Side-chain replacements in a nanobody against a bacterial damage-inducible protein

The target, a bacterial damage-inducible protein: MLIPSYTKQFAKDLKKMLKRGKSDEKIKRVIRKLINKERLEARYKNHRLLGNYKNRRECHIEPDWLLIYKIMENEIIFERTGTHSDLFE

The starting nanobody: EVQLVESGGGLVQPGGSLTLSCAASGFALEDDVMAWYRQAPGKKRELVAAIMLLDLTNYMDSVKGRFTISRDNAKNSVYLQMNSLRAEDTAVYYCARKSHGDPSDYSWGQGTLVTVSS

Predicted starting complex, target first:
Amino acid sequence: MLIPSYTKQFAKDLKKMLKRGKSDEKIKRVIRKLINKERLEARYKNHRLLGNYKNRRECHIEPDWLLIYKIMENEIIFERTGTHSDLFE
Amino acid sequence: EVQLVESGGGLVQPGGSLTLSCAASGFALEDDVMAWYRQAPGKKRELVAAIMLLDLTNYMDSVKGRFTISRDNAKNSVYLQMNSLRAEDTAVYYCARKSHGDPSDYSWGQGTLVTVSS
């Protein structure tokens, strides 16, 4: 089990997505899998990020609902979540 | 100042139950990752259970189905319900808080001893 943490910005991002009507159970399921080191299925499009997000990973909770996180040694840090527009514009 | 005070440890027979409590002060715990760690003599401290945003919980494999982490935001407290205790659960149990996303930024309690023995 990875040691979980999250940034203050992640908490704000999540509140915004929940106010938009997004399902907390969908993101919980993905986060639980990541913490337990479970492989994500291909539909989550898990991959490493480049440029300003070097050493981070991205997965898709939904086609336009992204989760950005970083894994270090035995820890996982959830940094951002939101639409492509929220995170990259 | 941030303080975490554990209580509820003691001597219990195998198969018994205990509830550990952690009273927090100096911060509101609802927005943090709260966790229970344990350390047996001669072993390194290990993560037992964690609770984070949306009350998402995670457990180490050996305690799944036996231990339950919970929190009461109104009382600013975290709990560990321990059922079906085994001798290998004997350890000092620590409440921990992780703030700010820094991997090394933990606040710790002083610990409470749990002894599981016939």

The site combines target strands, carrying Ile3 to Tyr6 and Glu75 to Phe78, with helices carrying Phe10, Leu14, Lys28, Ile31 and Ile35. The nanobody's CDR1 loop lies by target Tyr6, CDR2 reaches the helices, and CDR3 rests mainly on the strands. Numbering is sequential along each chain, not by an antibody scheme. All structures and outcomes here are predictions, not measurements. Each step modifies the incumbent, the best design so far.

1. Does alanine 50 to tyrosine make the nanobody a weaker binder? No, predicted binding is essentially unchanged. This CDR2 alanine touches target Pro4, and the ring additionally reaches Met1 and Ile35. Binder Leu47 and Asn58 lose contacts, perhaps cancelling the gain.

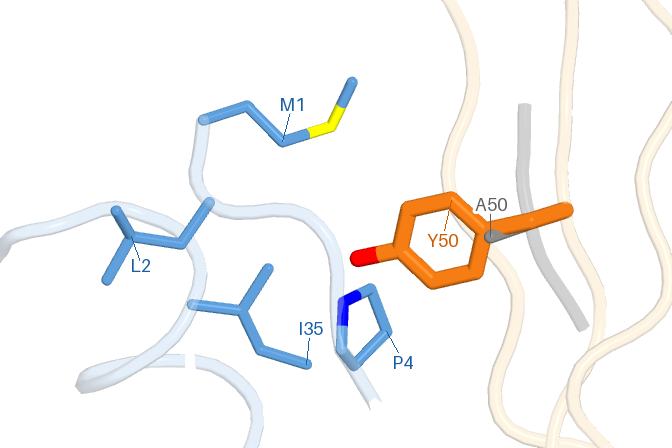
Alanine 50 to tyrosine near target Met1, Pro4 and Ile35, with the old side chain gray, the new one orange and target residues blue. Throughout, dashed lines are the polar contacts of just the one model drawn; the text follows the consensus of the predictions, so the two can differ.

2. Is the variant with leucine 53 and histidine 100 both changed to tryptophan predicted to bind more strongly? No, far more weakly. In CDR2, Trp53 keeps target Tyr6, Phe10 and Leu14 and adds Ile31; in CDR3, Trp100 spreads from target Lys8 to Tyr6, Thr7 and Ala11. These added contacts leave the drop unexplained.

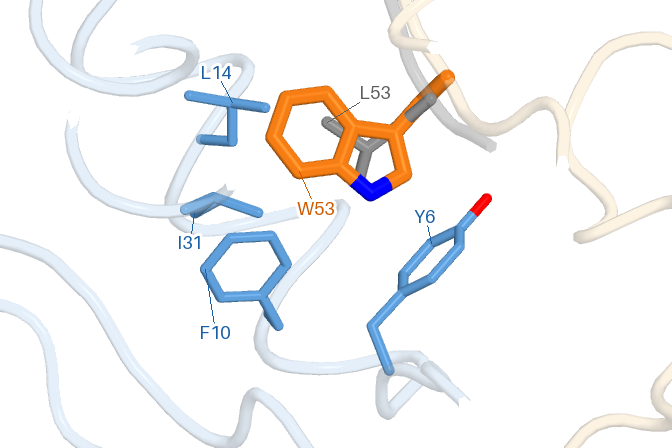
Leucine 53 to tryptophan beside target Tyr6, Phe10, Leu14 and Ile31.

3. What do leucine 53 to histidine and leucine 54 to isoleucine do to predicted affinity? They lower it. His53 hydrogen-bonds to target Tyr6 but leaves Phe10 and Leu14, while Ile54 loses target Asp24. Poorer hydrophobic cover of the helices is a plausible cause, though either replacement could be responsible.

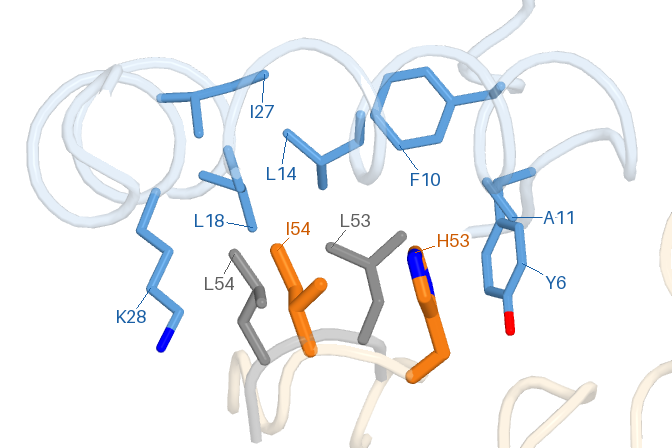
Leucine 53 to histidine and leucine 54 to isoleucine, with target Tyr6, Phe10, Leu14 and Lys28.

4. With tyrosine 59 to phenylalanine and proline 103 to glycine, does the nanobody bind less well than the incumbent? No, it is expected to bind about as well. Either ring at 59 only grazes target Met1. Glycine gives up proline's contacts with target Met72, Glu75 and Ile77, suggesting that this CDR3 packing is dispensable.

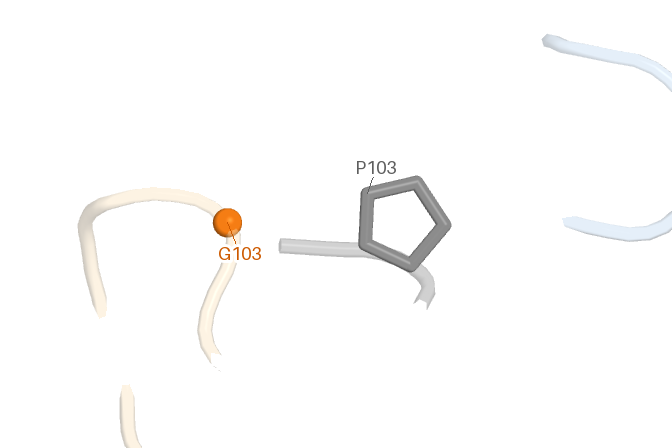
Proline 103 to glycine, with the old binder laid onto the new pose.

5. How does predicted affinity change with alanine 50 to glycine and leucine 53 to glycine? It falls. Position 50 lets go of target Pro4, and Gly53 makes a backbone hydrogen bond to target Tyr6 but has no side chain to lay against Tyr6, Phe10 and Leu14. The lost nonpolar packing probably accounts for the cost.

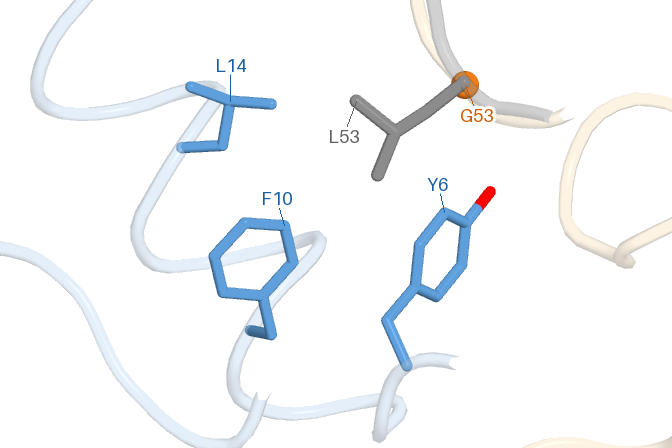
Leucine 53 to glycine beside target Tyr6, Phe10 and Leu14.

6. Does aspartate 32 to tyrosine weaken binding? No, it is predicted to strengthen it, and this variant becomes the incumbent. The CDR1 aspartate only brushes target Tyr6, whereas the tyrosine forms a backbone hydrogen bond to it. Binder His100 also bonds to the Tyr6 backbone, and binder Lys98 gains target Ile3 and Pro4. The ring may therefore help indirectly, by settling the loops against the strand.

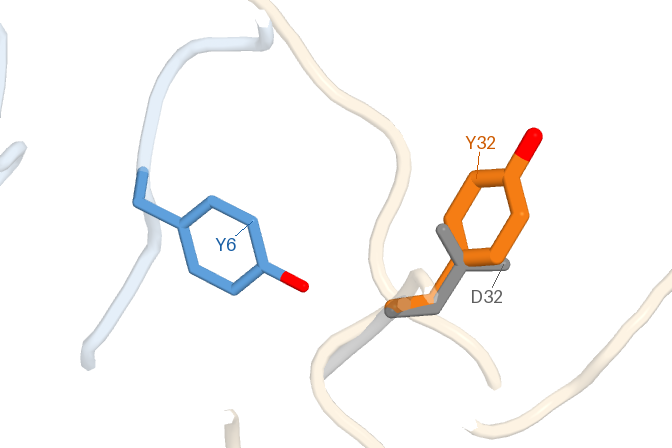
Aspartate 32 to tyrosine beside target Tyr6.

7. Is the valine 33 to isoleucine variant predicted to bind more strongly? No, more weakly. The longer CDR1 side chain adds target Ser5 to Pro4 and Tyr6, but binder His100 loses its hydrogen bond and binder Asp102 its salt bridge to target Lys70. The extra bulk may nudge CDR3 aside.

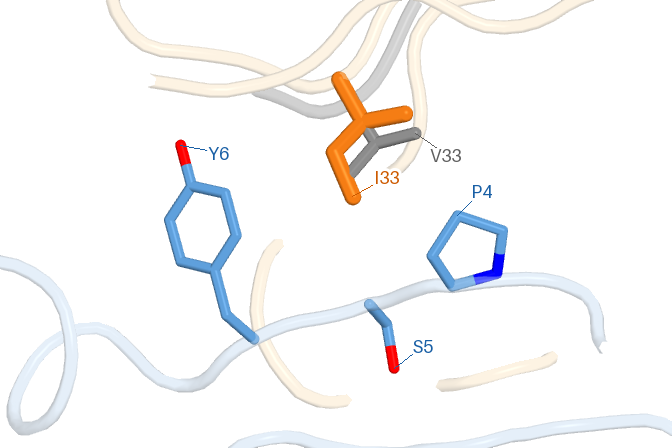
Valine 33 to isoleucine against target Pro4, Ser5 and Tyr6.

8. What do leucine 53 to phenylalanine and serine 104 to histidine do to affinity? Nothing meaningful, by prediction. Phe53 preserves leucine's contacts and adds target Ile31, so this nonpolar patch seems to accept a plain aromatic ring. In CDR3, position 104 stays at the fringe, near target Glu75.

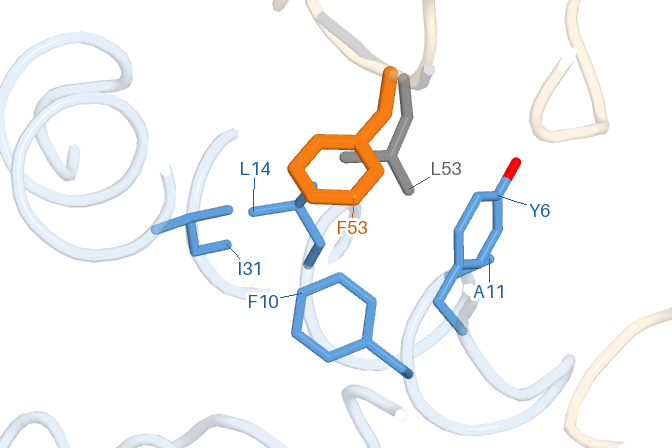
Leucine 53 to phenylalanine among target Tyr6, Phe10, Leu14 and Ile31.

9. Does the variant with glycine 101 to aspartate and aspartate 102 to asparagine bind less well? No, modelled binding is comparable. Neither new residue holds a lasting contact, so Asp102's salt bridge to target Lys70 and its packing against Met72 and Ile77 appear expendable.

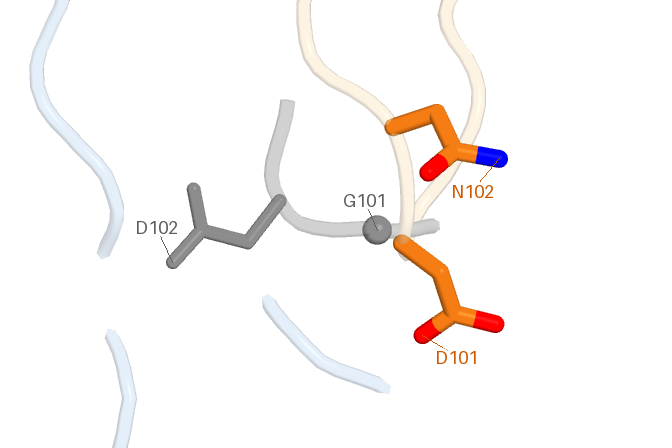
Glycine 101 to aspartate and aspartate 102 to asparagine, with the old binder overlaid on the new pose.

10. Where does predicted affinity go with histidine 100 to valine and aspartate 102 to glutamate? It goes down. Val100 still touches target Tyr6 but loses Lys8 and the hydrogen bond, while Glu102 disengages. Since step 9 tolerates losing the contacts at 102, the histidine is the likelier loss.

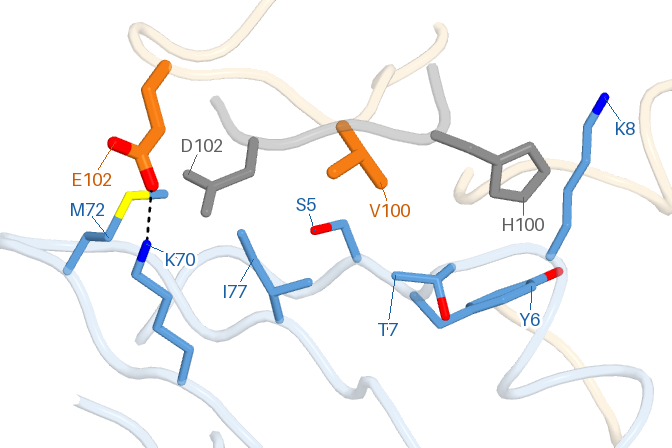
Histidine 100 to valine and aspartate 102 to glutamate, with target Tyr6, Lys8, Lys70, Met72 and Ile77.

11. Do leucine 53 to asparagine and aspartate 102 to asparagine make a weaker binder? Yes, a far weaker one in the prediction. Asn53 hydrogen-bonds to target Tyr6 and still meets Leu14, but loses Phe10. Asn102 drops the salt bridge, as it does harmlessly in step 9, so suspicion falls on placing a polar amide against a greasy surface.

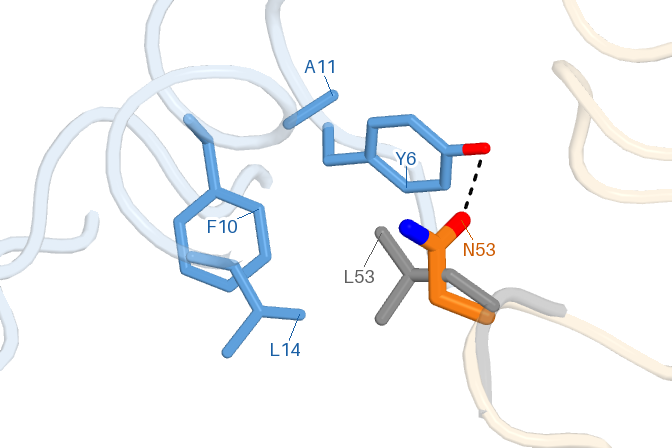
Leucine 53 to asparagine beside target Tyr6, Phe10 and Leu14.

12. Are asparagine 58 to valine and tyrosine 106 to phenylalanine predicted to strengthen binding? Yes, and both pass into the incumbent. In CDR2, Val58 keeps target Ile35 and adds Met1, nonpolar partners that plausibly suit it better than they suit an amide. Either ring at CDR3 position 106 only skims target Ile3. The contacts point to valine, though the replacements are not tested separately.

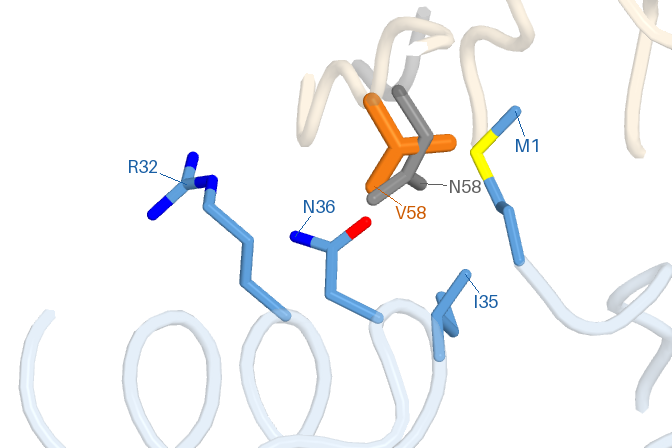
Asparagine 58 to valine near target Met1, Arg32, Ile35 and Asn36.

13. What does lysine 98 to asparagine do to computed affinity? Very little. This CDR3 lysine lies against target Ile3 and Ser5 and pairs with Glu75; asparagine instead hydrogen-bonds to the Pro4 backbone. The new bond may compensate, or the salt bridge may be worth little, as is common when charges are exposed to water.

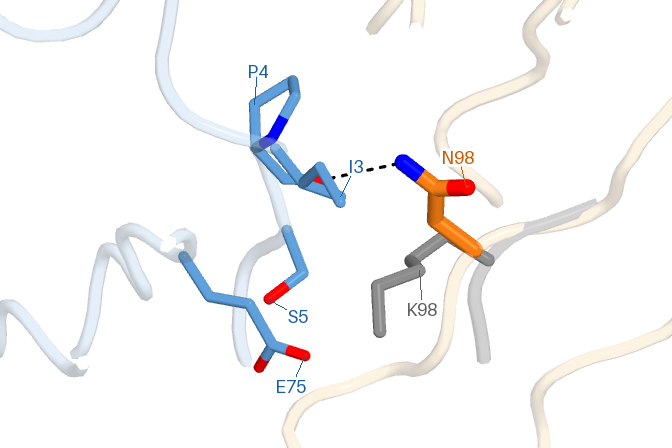
Lysine 98 to asparagine with target Ile3, Pro4, Ser5 and Glu75.

14. With methionine 52 to isoleucine and histidine 100 to tyrosine, does the nanobody bind less well than the incumbent? Yes, it is predicted to bind far less well. In CDR2, the branched Ile52 keeps target Pro4 but loses Tyr6. Tyr100 gains target Thr7 but gives up the bond to the Tyr6 backbone. Both replacements disturb the hold on Tyr6, and their shares cannot be separated.

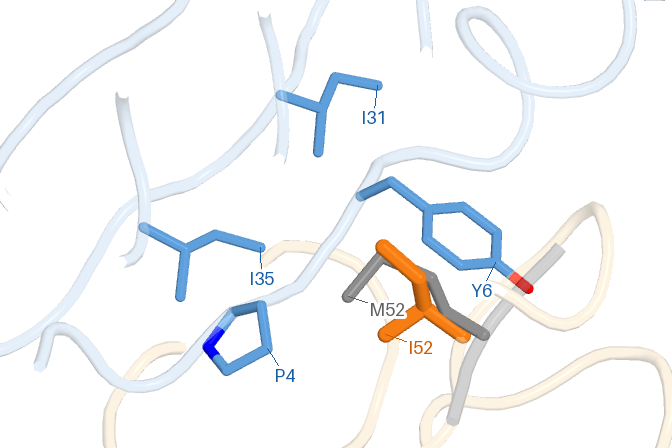
Methionine 52 to isoleucine among target Pro4, Tyr6, Ile31 and Ile35.

15. How does predicted affinity respond to leucine 54 to arginine and phenylalanine 106 to glycine? It holds steady. Arg54 keeps the backbone hydrogen bond to target Lys28, trades Leu14 for Leu18 and forms a salt bridge with Asp24. Gly106 leaves target Ile3, and binder Lys98 loses its contacts, so gains and losses may balance.

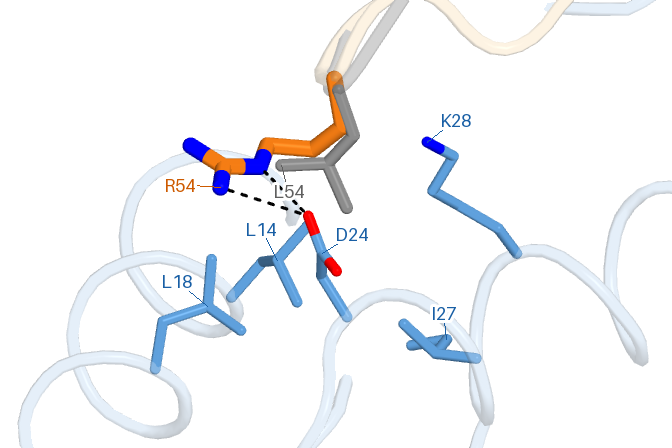
Leucine 54 to arginine near target Leu14, Leu18, Asp24 and Lys28.

16. Do leucine 53 to aspartate and tyrosine 59 to glutamine weaken the binder? Yes, modelled binding is far weaker. Asp53 retains only target Tyr6, losing Phe10, Ala11 and Leu14, while position 59 remains peripheral. Stripping water from a carboxylate is costly, and this nonpolar patch probably offers little in return.

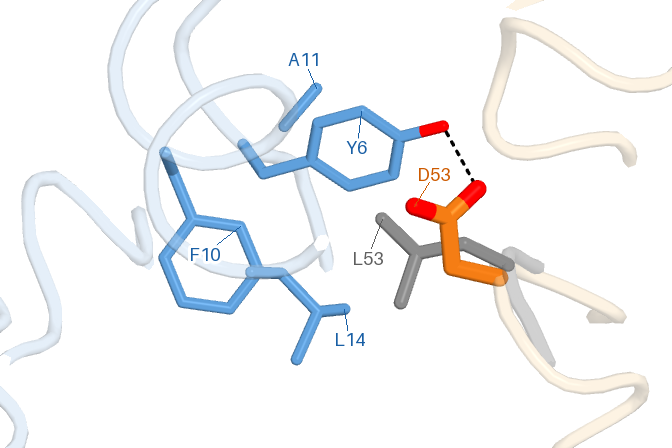
Leucine 53 to aspartate beside target Tyr6, Phe10, Ala11 and Leu14.

17. Is the variant with leucine 29 to valine and lysine 98 to isoleucine predicted to bind more strongly? Yes, and it becomes the incumbent. CDR1 position 29 has no stable target contact before or after. Ile98 gives up the salt bridge to target Glu75 and only grazes Ile3, Pro4 and Ser5, but binder Ser99 and Gly101 gain backbone hydrogen bonds to Ser5. Either replacement may help by reseating the loops.

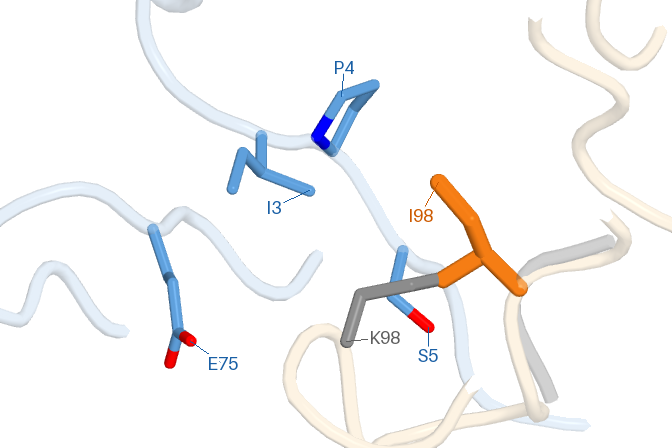
Lysine 98 to isoleucine with target Ile3, Pro4, Ser5 and Glu75.

The best design overall carries Val29, Tyr32, Val58, Ile98 and Phe106 from steps 6, 12 and 17. It is predicted to bind far better than the start, with a confidently modelled interface.

Its sequence: EVQLVESGGGLVQPGGSLTLSCAASGFAVEDYVMAWYRQAPGKKRELVAAIMLLDLTVYMDSVKGRFTISRDNAKNSVYLQMNSLRAEDTAVYYCARISHGDPSDFSWGQGTLVTVSS

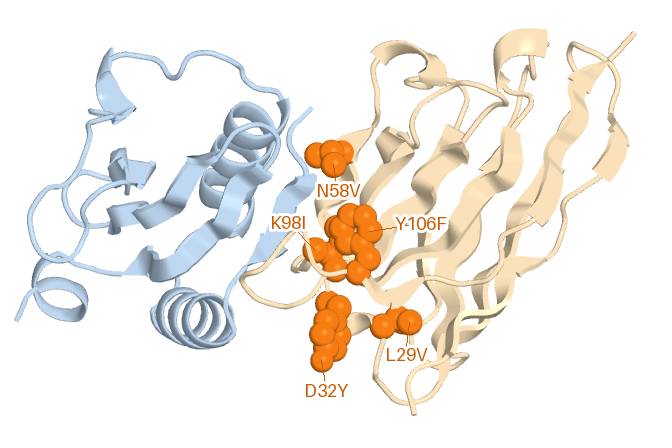
The final complex, with the target pale blue, the binder pale orange and side chains that differ from the start as orange spheres.

What, then, does this target want? The predictions favor backbone hydrogen bonds to target Ser5 and Tyr6, made from binder positions 31, 32, 99 and 101, with tyrosine preferred to aspartate at 32. Beside these they favor nonpolar packing: leucine or phenylalanine at binder 53 against target Tyr6, Phe10 and Leu14, and probably valine at binder 58 against target Met1 and Ile35. They also favor keeping binder Val33, Met52 and His100 around target Tyr6. Binder position 54 accepts leucine or arginine, and the CDR3 salt bridges appear optional.

The predictions argue against isoleucine at 33 and, on the less direct evidence of paired replacements, against polar residues, glycine or tryptophan at 53, isoleucine at 52, and valine or larger rings at 100. Extra contacts alone are no assurance of stronger predicted binding.